# Mutating a minibinder against sulfur carrier protein ThiS

The target is sulfur carrier protein ThiS from Rhodanobacteraceae.

Target sequence: MLITLNGDARECASGTSVSALLDAAGYAGKRVAVEVNLEIVPRSAHATHLLAEGDRVEIVHAIGGG

Starting binder sequence: SSFRERLFRLIERMVKQRKYIAENMEAIAEIIADEYGLPEKVARKILGEMLAAVMANEASGFDRAHFKKAFNKMMEEIEKEAARRRAKKGGKKQ

Predicted structure:
């Protein structure tokens, strides 16, 4: 299954959840907001929201800097 | 795109979705606090004031011009507070 993560193509298993994507992409335990196809997936739905072919995922997090 | 632009879109999406406002507001406030080195309470208060202004003005639909003004005012407050805290921190005196 092919999705876009922050503008880059990424292959993931069919039925991958938002939380599984976050873990695989190195965001486990980090404070983030997730948009799928221009809609926010609330934190409470990360574990149950399944990604689909062609989904456009944006992860928003602090870049630092201050 | 810059963090400011991403933050604008993220908050705009939250307002337009109208679902899960409290949960999404908390997540966004945490990200603001992390980015600007602010206490979460301060970030939440500033974001909450912006949202209150935006939602009170939207009787029947989304007003992007009003949203943009409120967002810019919010960003001014965030940046002013962050600068004040950096000056206090980096301004350690003899």

Every structure and outcome here reflects a computed view of the interface, not a laboratory measurement.

## Step 1

The binder mutations are Glu30 to Asn and Ile31 to Lys, in helix 2. Glu30 lies against target Arg31 and pairs with Arg43, while Ile31 rests on target Val32, Ala33 and His61. Set against the starting sequence, the variant is a far weaker predicted binder, with no reliable pose. Losing a salt bridge while putting charge on a largely apolar patch may explain it. The start remains the parent sequence.

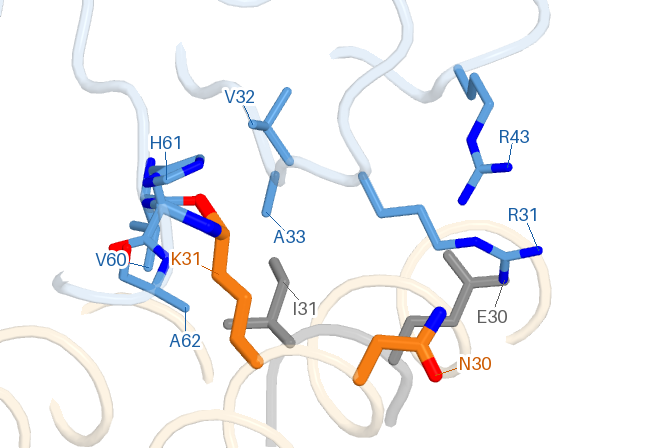
Ile31 to Lys and Glu30 to Asn, with old side chains gray, new ones orange, and target residues including Arg31, Val32 and Arg43 blue. These views use one predicted model apiece and draw its polar contacts as dashes; the text follows the consensus of the predictions, so the two can differ.

## Step 2

Helix 1 takes Met14 to Asp and Lys16 to Leu. Met14 only grazes target Ile40, and binder Lys16 has no lasting partner. Upon mutation, the complex is predicted to form far less readily, and no clear pose emerges. Direct contacts explain little, though aspartate may weaken the helix.

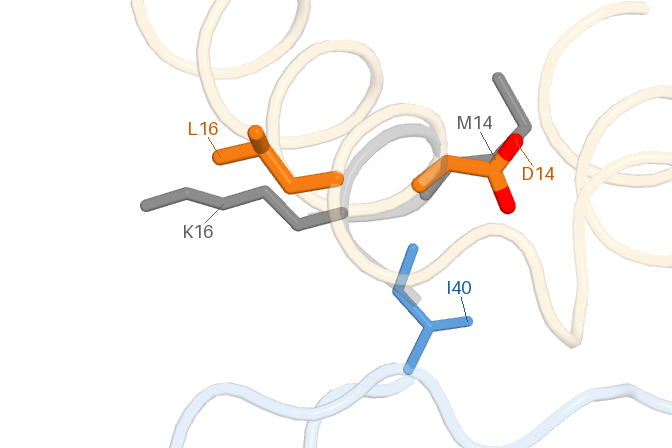
Met14 to Asp and Lys16 to Leu, with target Ile40.

## Step 3

Next come Ala29 to Val in helix 2 and Ser60 to Gly in a binder loop. Neither original residue touches the target consistently. The computed outcome is a greatly destabilized complex of uncertain geometry. The contacts do not explain this; the binder's own fold may suffer.

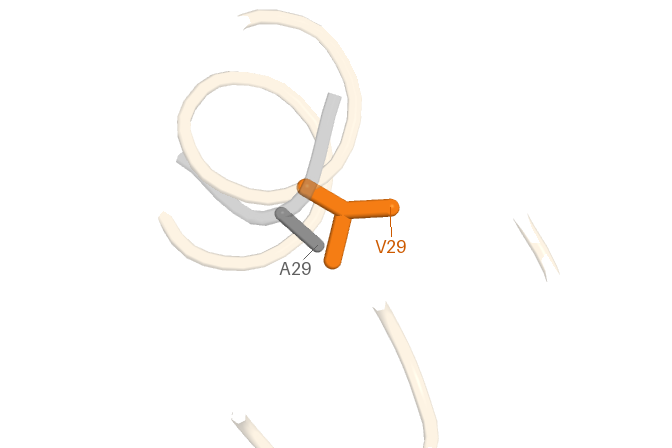
Ala29 to Val, with no target residue near enough to draw.

## Step 4

Binder Ile31 to Arg comes with Asp34 to Ser. The isoleucine covers target Val32, Ala33 and His61, and the aspartate pairs with target Arg31. Once mutated, the binder is expected to grip far more loosely than the parent sequence, without a settled pose. Removing an acid and adding a cation near target Arg31 plausibly turns attraction into repulsion.

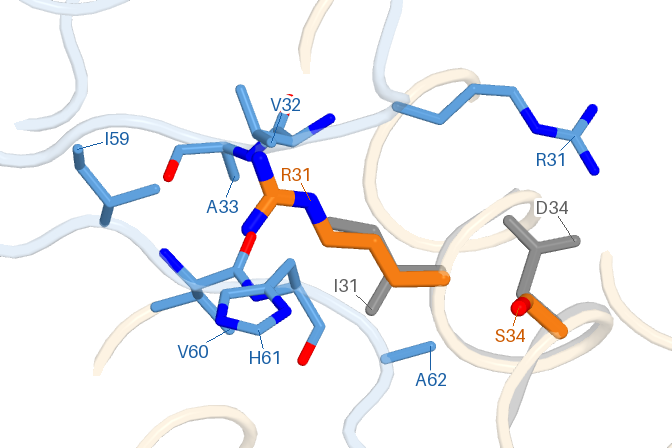
Ile31 to Arg and Asp34 to Ser, overlaid on the parent pose near target Arg31, Val32 and His61.

## Step 5

Phe3 to Tyr and Gln17 to Asn alter helix 1. The phenylalanine touches target Ile63, and the glutamine lies against target Ile40, hydrogen bonding to its backbone. The change badly hurts predicted binding, leaving no dependable pose. Asparagine may be too short for that bond, or the added hydroxyl may fit poorly.

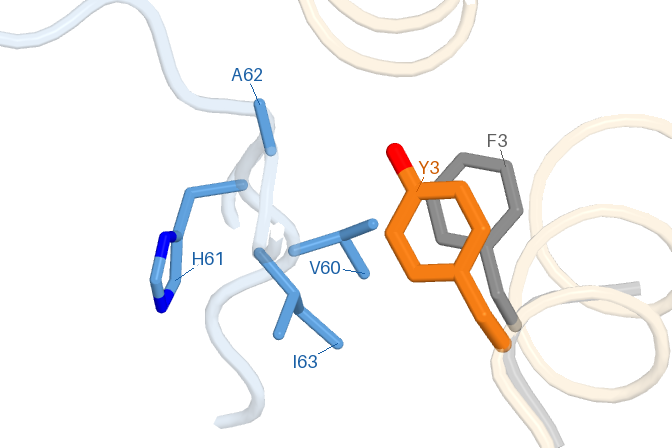
Phe3 to Tyr, with target Val60 through Ile63.

## Step 6

The mutations are Tyr20 to Asn, in a binder loop, and Ala27 to Thr, in helix 2. The tyrosine rests on target Pro42, while the alanine scarcely reaches target Val32 and Arg43. Against the target, this form is predicted to perform better, and it becomes the parent sequence.

Binder Asn20 keeps the proline contact, and Thr27 now meets target Ala33 and hydrogen bonds to target Arg43. Threonine's methyl and hydroxyl seem suited to this mixed surface, although either mutation could carry the gain.

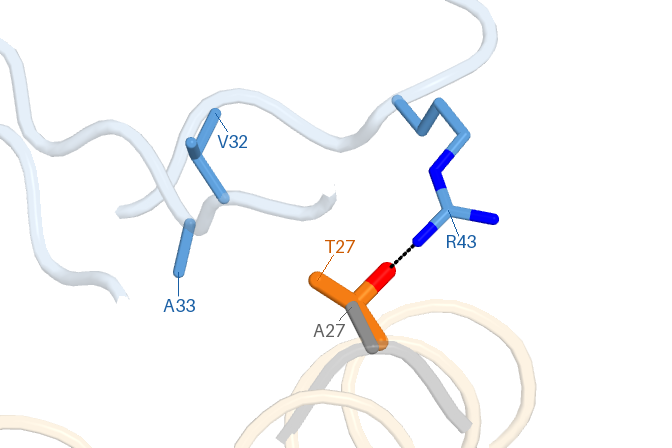
Ala27 to Thr, with target Val32, Ala33 and Arg43.

## Step 7

Binder Leu10 to Lys joins Ile31 to Met. The leucine, in helix 1, sits among target Ala33, Glu35, Ile40 and Val60, and the isoleucine covers target Val32, Ala33 and His61. Set against the parent sequence, the variant is a far weaker predicted binder and cannot be placed reliably. Burying lysine is probably costly, even beside a target acid.

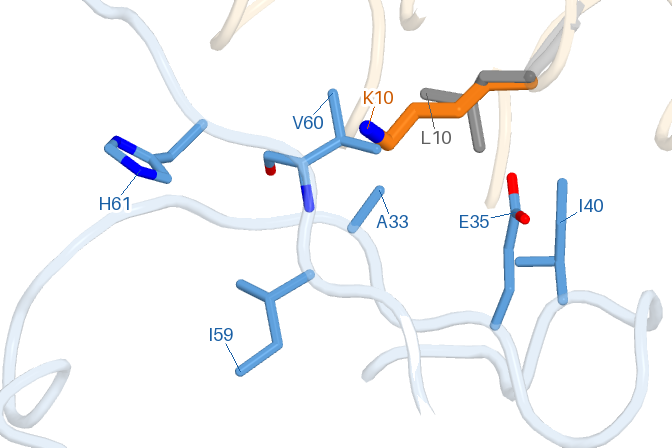
Leu10 to Lys, overlaid on the parent pose among target Ala33, Glu35, Ile40 and Val60.

## Step 8

Helix 2 takes Asp34 to Trp and Glu35 to Val. The aspartate pairs with target Arg31; the glutamate touches target Ala62 and Ile63 and hydrogen bonds to the Ile63 and Gly64 backbone. Upon mutation, the modelled complex forms far less readily and lacks a clear pose. These hydrophobic side chains probably cannot replace the polar links.

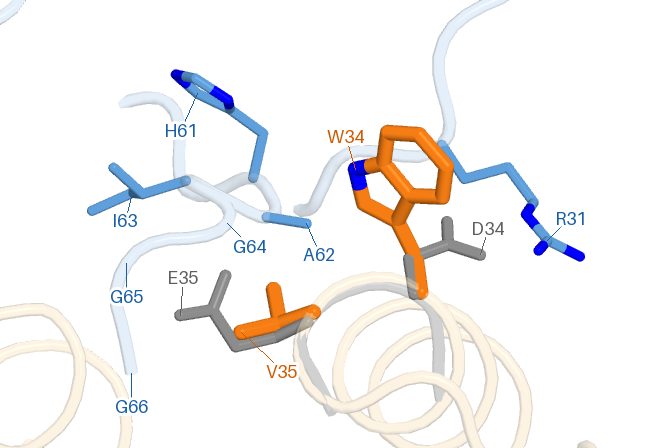
Glu35 to Val and Asp34 to Trp, overlaid on the parent pose near target Arg31, Ile63 and Gly64.

## Step 9

Binder Glu23 to Phe accompanies Ile31 to Asp. Glu23, early in helix 2, touches target Pro42 and Ser44, hydrogen bonding to that serine and to the Arg43 and Ser44 backbone. Binder Ile31 covers the patch around target Ala33. The predicted outcome is a severely destabilized complex with no defined pose. Phenylalanine's ring cannot supply those bonds, and aspartate likely resists burial.

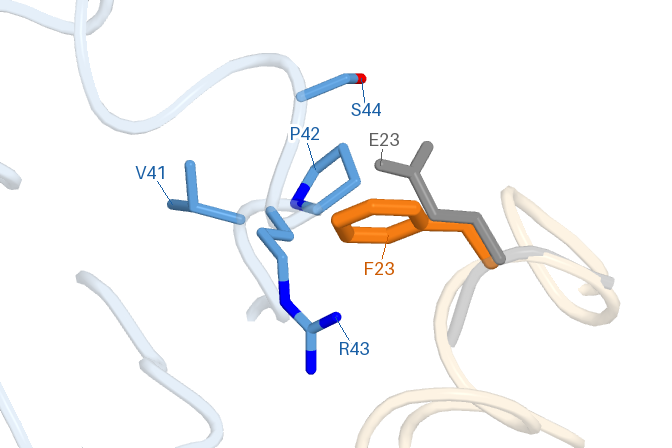
Glu23 to Phe, overlaid on the parent pose beside target Pro42, Arg43 and Ser44.

## Step 10

Binder Leu10 to Lys returns with Glu35 to Tyr. The leucine occupies the site between target Ala33, Ile40 and Val60, and the glutamate holds target Ala62 through Gly64. Once mutated, the binder is expected to grip far more loosely than the parent sequence.

The pose changes. Lys10 pairs with target Glu39, while binder Tyr35 touches target Ala33, Ala62 and Ile63 and bonds backbone to backbone with Ile63 and Gly64. The new contacts apparently do not repay the lost leucine packing.

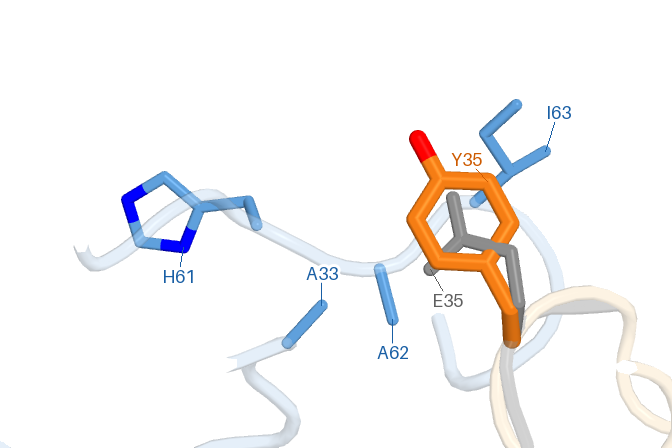
Glu35 to Tyr near target Ala33, Ala62 and Ile63, with the parent binder overlaid on the new pose.

## Step 11

Here the binder takes Asn20 to Leu and Thr27 to Trp. The asparagine touches target Pro42, and the threonine engages target Ala33 and Arg43. The change sharply hurts predicted binding, and the placement becomes uncertain. Tryptophan may be too large for a space that accepts alanine or threonine.

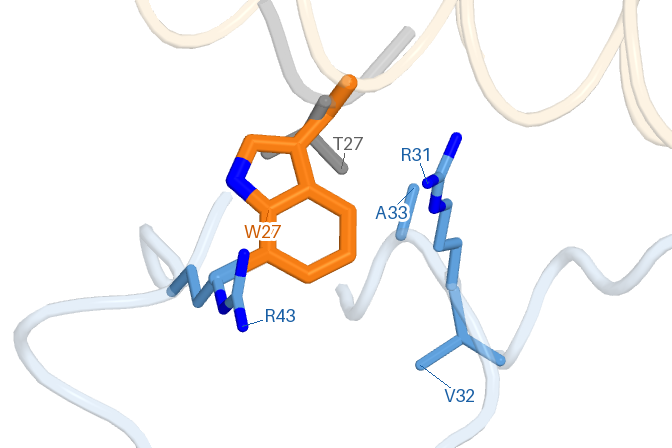
Thr27 to Trp, with target Arg31, Val32, Ala33 and Arg43.

## Step 12

Phe3 to Leu and Leu10 to Phe swap side chains within helix 1. Phe3 touches target Ile63, and binder Leu10 contacts target Ala33, Glu35, Ile40 and Val60. This form is predicted to perform worse than the parent sequence.

Both positions keep those partners. Binder Met14 gains contact with target Ile40, binder Gln17 bonds to the target Leu38 backbone, and binder Ile31 reaches target Val60, but binder Glu35 loses its packing against target Ile63. The swap may force a less comfortable fit despite the added contacts.

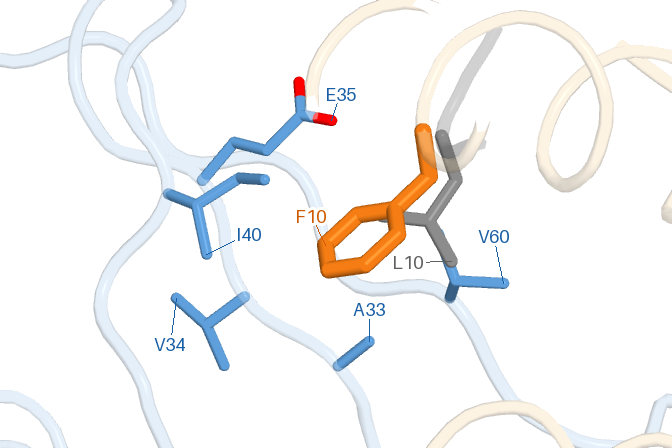
Leu10 to Phe, with target Ala33, Glu35, Ile40 and Val60.

## Step 13

Binder Asn20 to Trp comes with Glu23 to Met. Both original residues touch target Pro42, and the glutamate hydrogen bonds to target Arg43 and Ser44. Beside the parent sequence, the variant is a much weaker predicted binder, lacking a trustworthy pose. As in step 9, losing a carboxylate suited to backbone amides is a likely contributor.

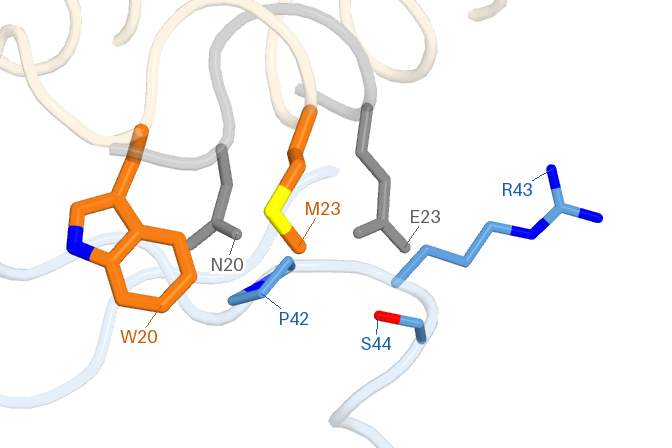
Glu23 to Met and Asn20 to Trp, with target Pro42, Arg43 and Ser44.

## Step 14

Helix 2 takes Glu30 to Gln and Ile31 to Asp. The glutamate contacts target Arg31 and Arg43, and the isoleucine covers target Val32, Ala33 and His61. Upon mutation, the complex is predicted to form far less readily, in no clear arrangement. Net charge is unchanged, suggesting that the acid's location matters: it suits arginines better than an apolar patch.

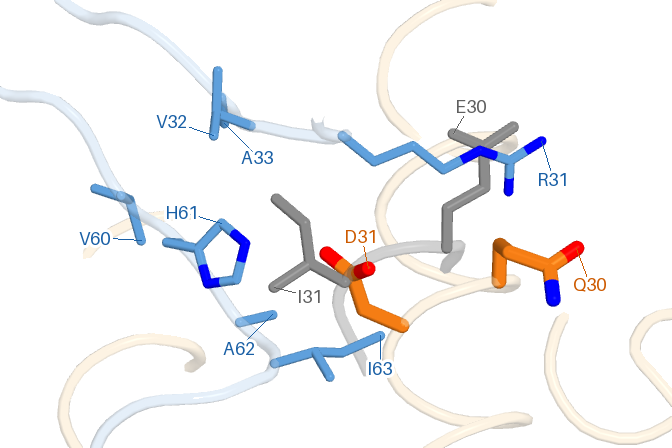
Ile31 to Asp and Glu30 to Gln, with target Arg31, Val32, Ala33 and His61.

## Step 15

Binder Leu10 to Met joins Glu30 to Ile. The leucine sits among target Ala33, Glu35, Ile40 and Val60; the glutamate touches target Arg31 and pairs with Arg43. The computed outcome is a strongly destabilized complex.

Met10 keeps leucine's partners, and Ile30 still touches target Arg31, but the salt bridge disappears. Binder Thr27 gains packing against target Arg43. Binder Gln17 loses target Glu39 and its bond to the Ile40 backbone, and binder Glu23 stops packing against target Ser44. The missing charge pair may loosen the wider polar network, though methionine could also contribute.

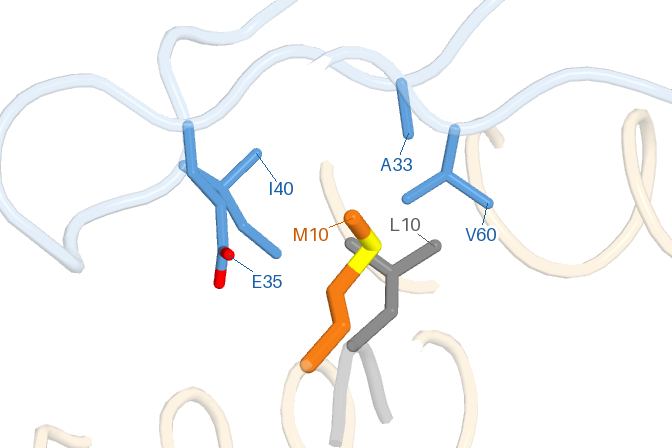
Leu10 to Met, with target Ala33, Glu35, Ile40 and Val60.

## Step 16

The binder mutations are Glu35 to Gln in helix 2 and Glu40 to Asp in helix 3. The first glutamate holds target Ala62 through Gly64, and the second pairs with target Arg31. Once mutated, the binder is expected to grip more tightly, and it becomes the parent sequence.

Gln35 retains target Ala62 and the Ile63 backbone bond, giving up the Ile63 packing and Gly64 bond. Binder Asp40 keeps the salt bridge to target Arg31, which now also pairs with binder Glu30. A neutral amide may be cheaper to bury, or the shorter acid may position the arginine better; the effects cannot be separated.

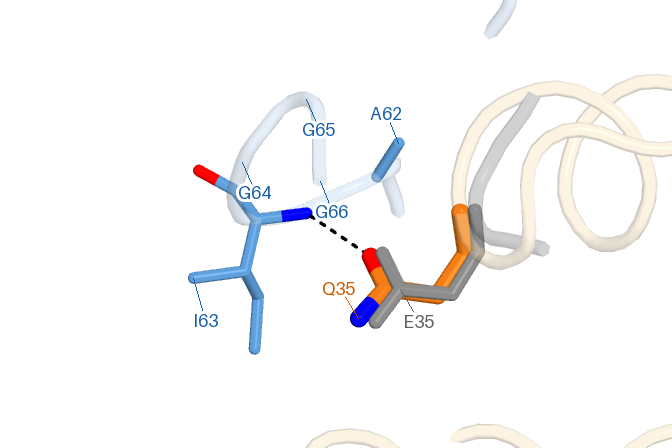
Glu35 to Gln, with target Ala62 through Gly66.

## Step 17

Binder Leu10 to Lys is combined with Glu30 to Lys. The leucine fills the site around target Ile40 and Val60, and the glutamate bridges target Arg31 and Arg43. The change greatly hurts predicted binding, with no convincing pose. Probably one lysine disrupts hydrophobic packing while the other repels the arginines.

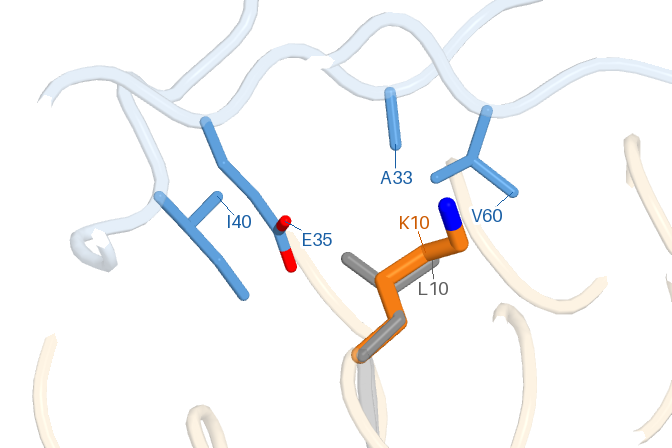
Leu10 to Lys, overlaid on the parent pose among target Ala33, Glu35, Ile40 and Val60.

## The final design and what ThiS favors

The best design comes from step 16 and carries Tyr20 to Asn, Ala27 to Thr, Glu35 to Gln and Glu40 to Asp. It is predicted to bind far better than the start, with a confidently modelled interface.

Final sequence: SSFRERLFRLIERMVKQRKNIAENMETIAEIIADQYGLPDKVARKILGEMLAAVMANEASGFDRAHFKKAFNKMMEEIEKEAARRRAKKGGKKQ

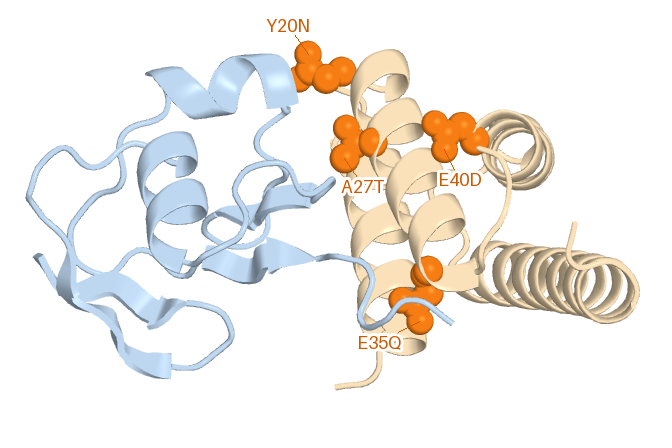
The whole final complex, with the target pale blue, the binder pale orange and the mutated side chains as orange spheres.

Because the mutations came in pairs, preferences at single positions are inferences. The predictions favor an aliphatic center, with binder Leu10 and Ile31 covering the target surface around Ala33, Val60 and His61, and binder Phe3 alongside on target His61 and Ile63.

Around that center, they favor acids at binder positions 30, 34 and 40 facing target Arg31, with Glu30 also reaching target Arg43, while binder Arg13 pairs with target Glu35. Binder Gln17, Glu23 and Gln35 supply hydrogen bonds to the target backbone. Compact polar residues fit between them: binder Asn20, Asn24 and Thr27 rest on target Pro42, Ile40 and Ala33, respectively.

The predictions disfavor binders with charge at 10 or 31, without the acids at 23, 30 or 34, or with a bulky residue at 27. Even conservative swaps and mutations away from the interface can cost predicted binding.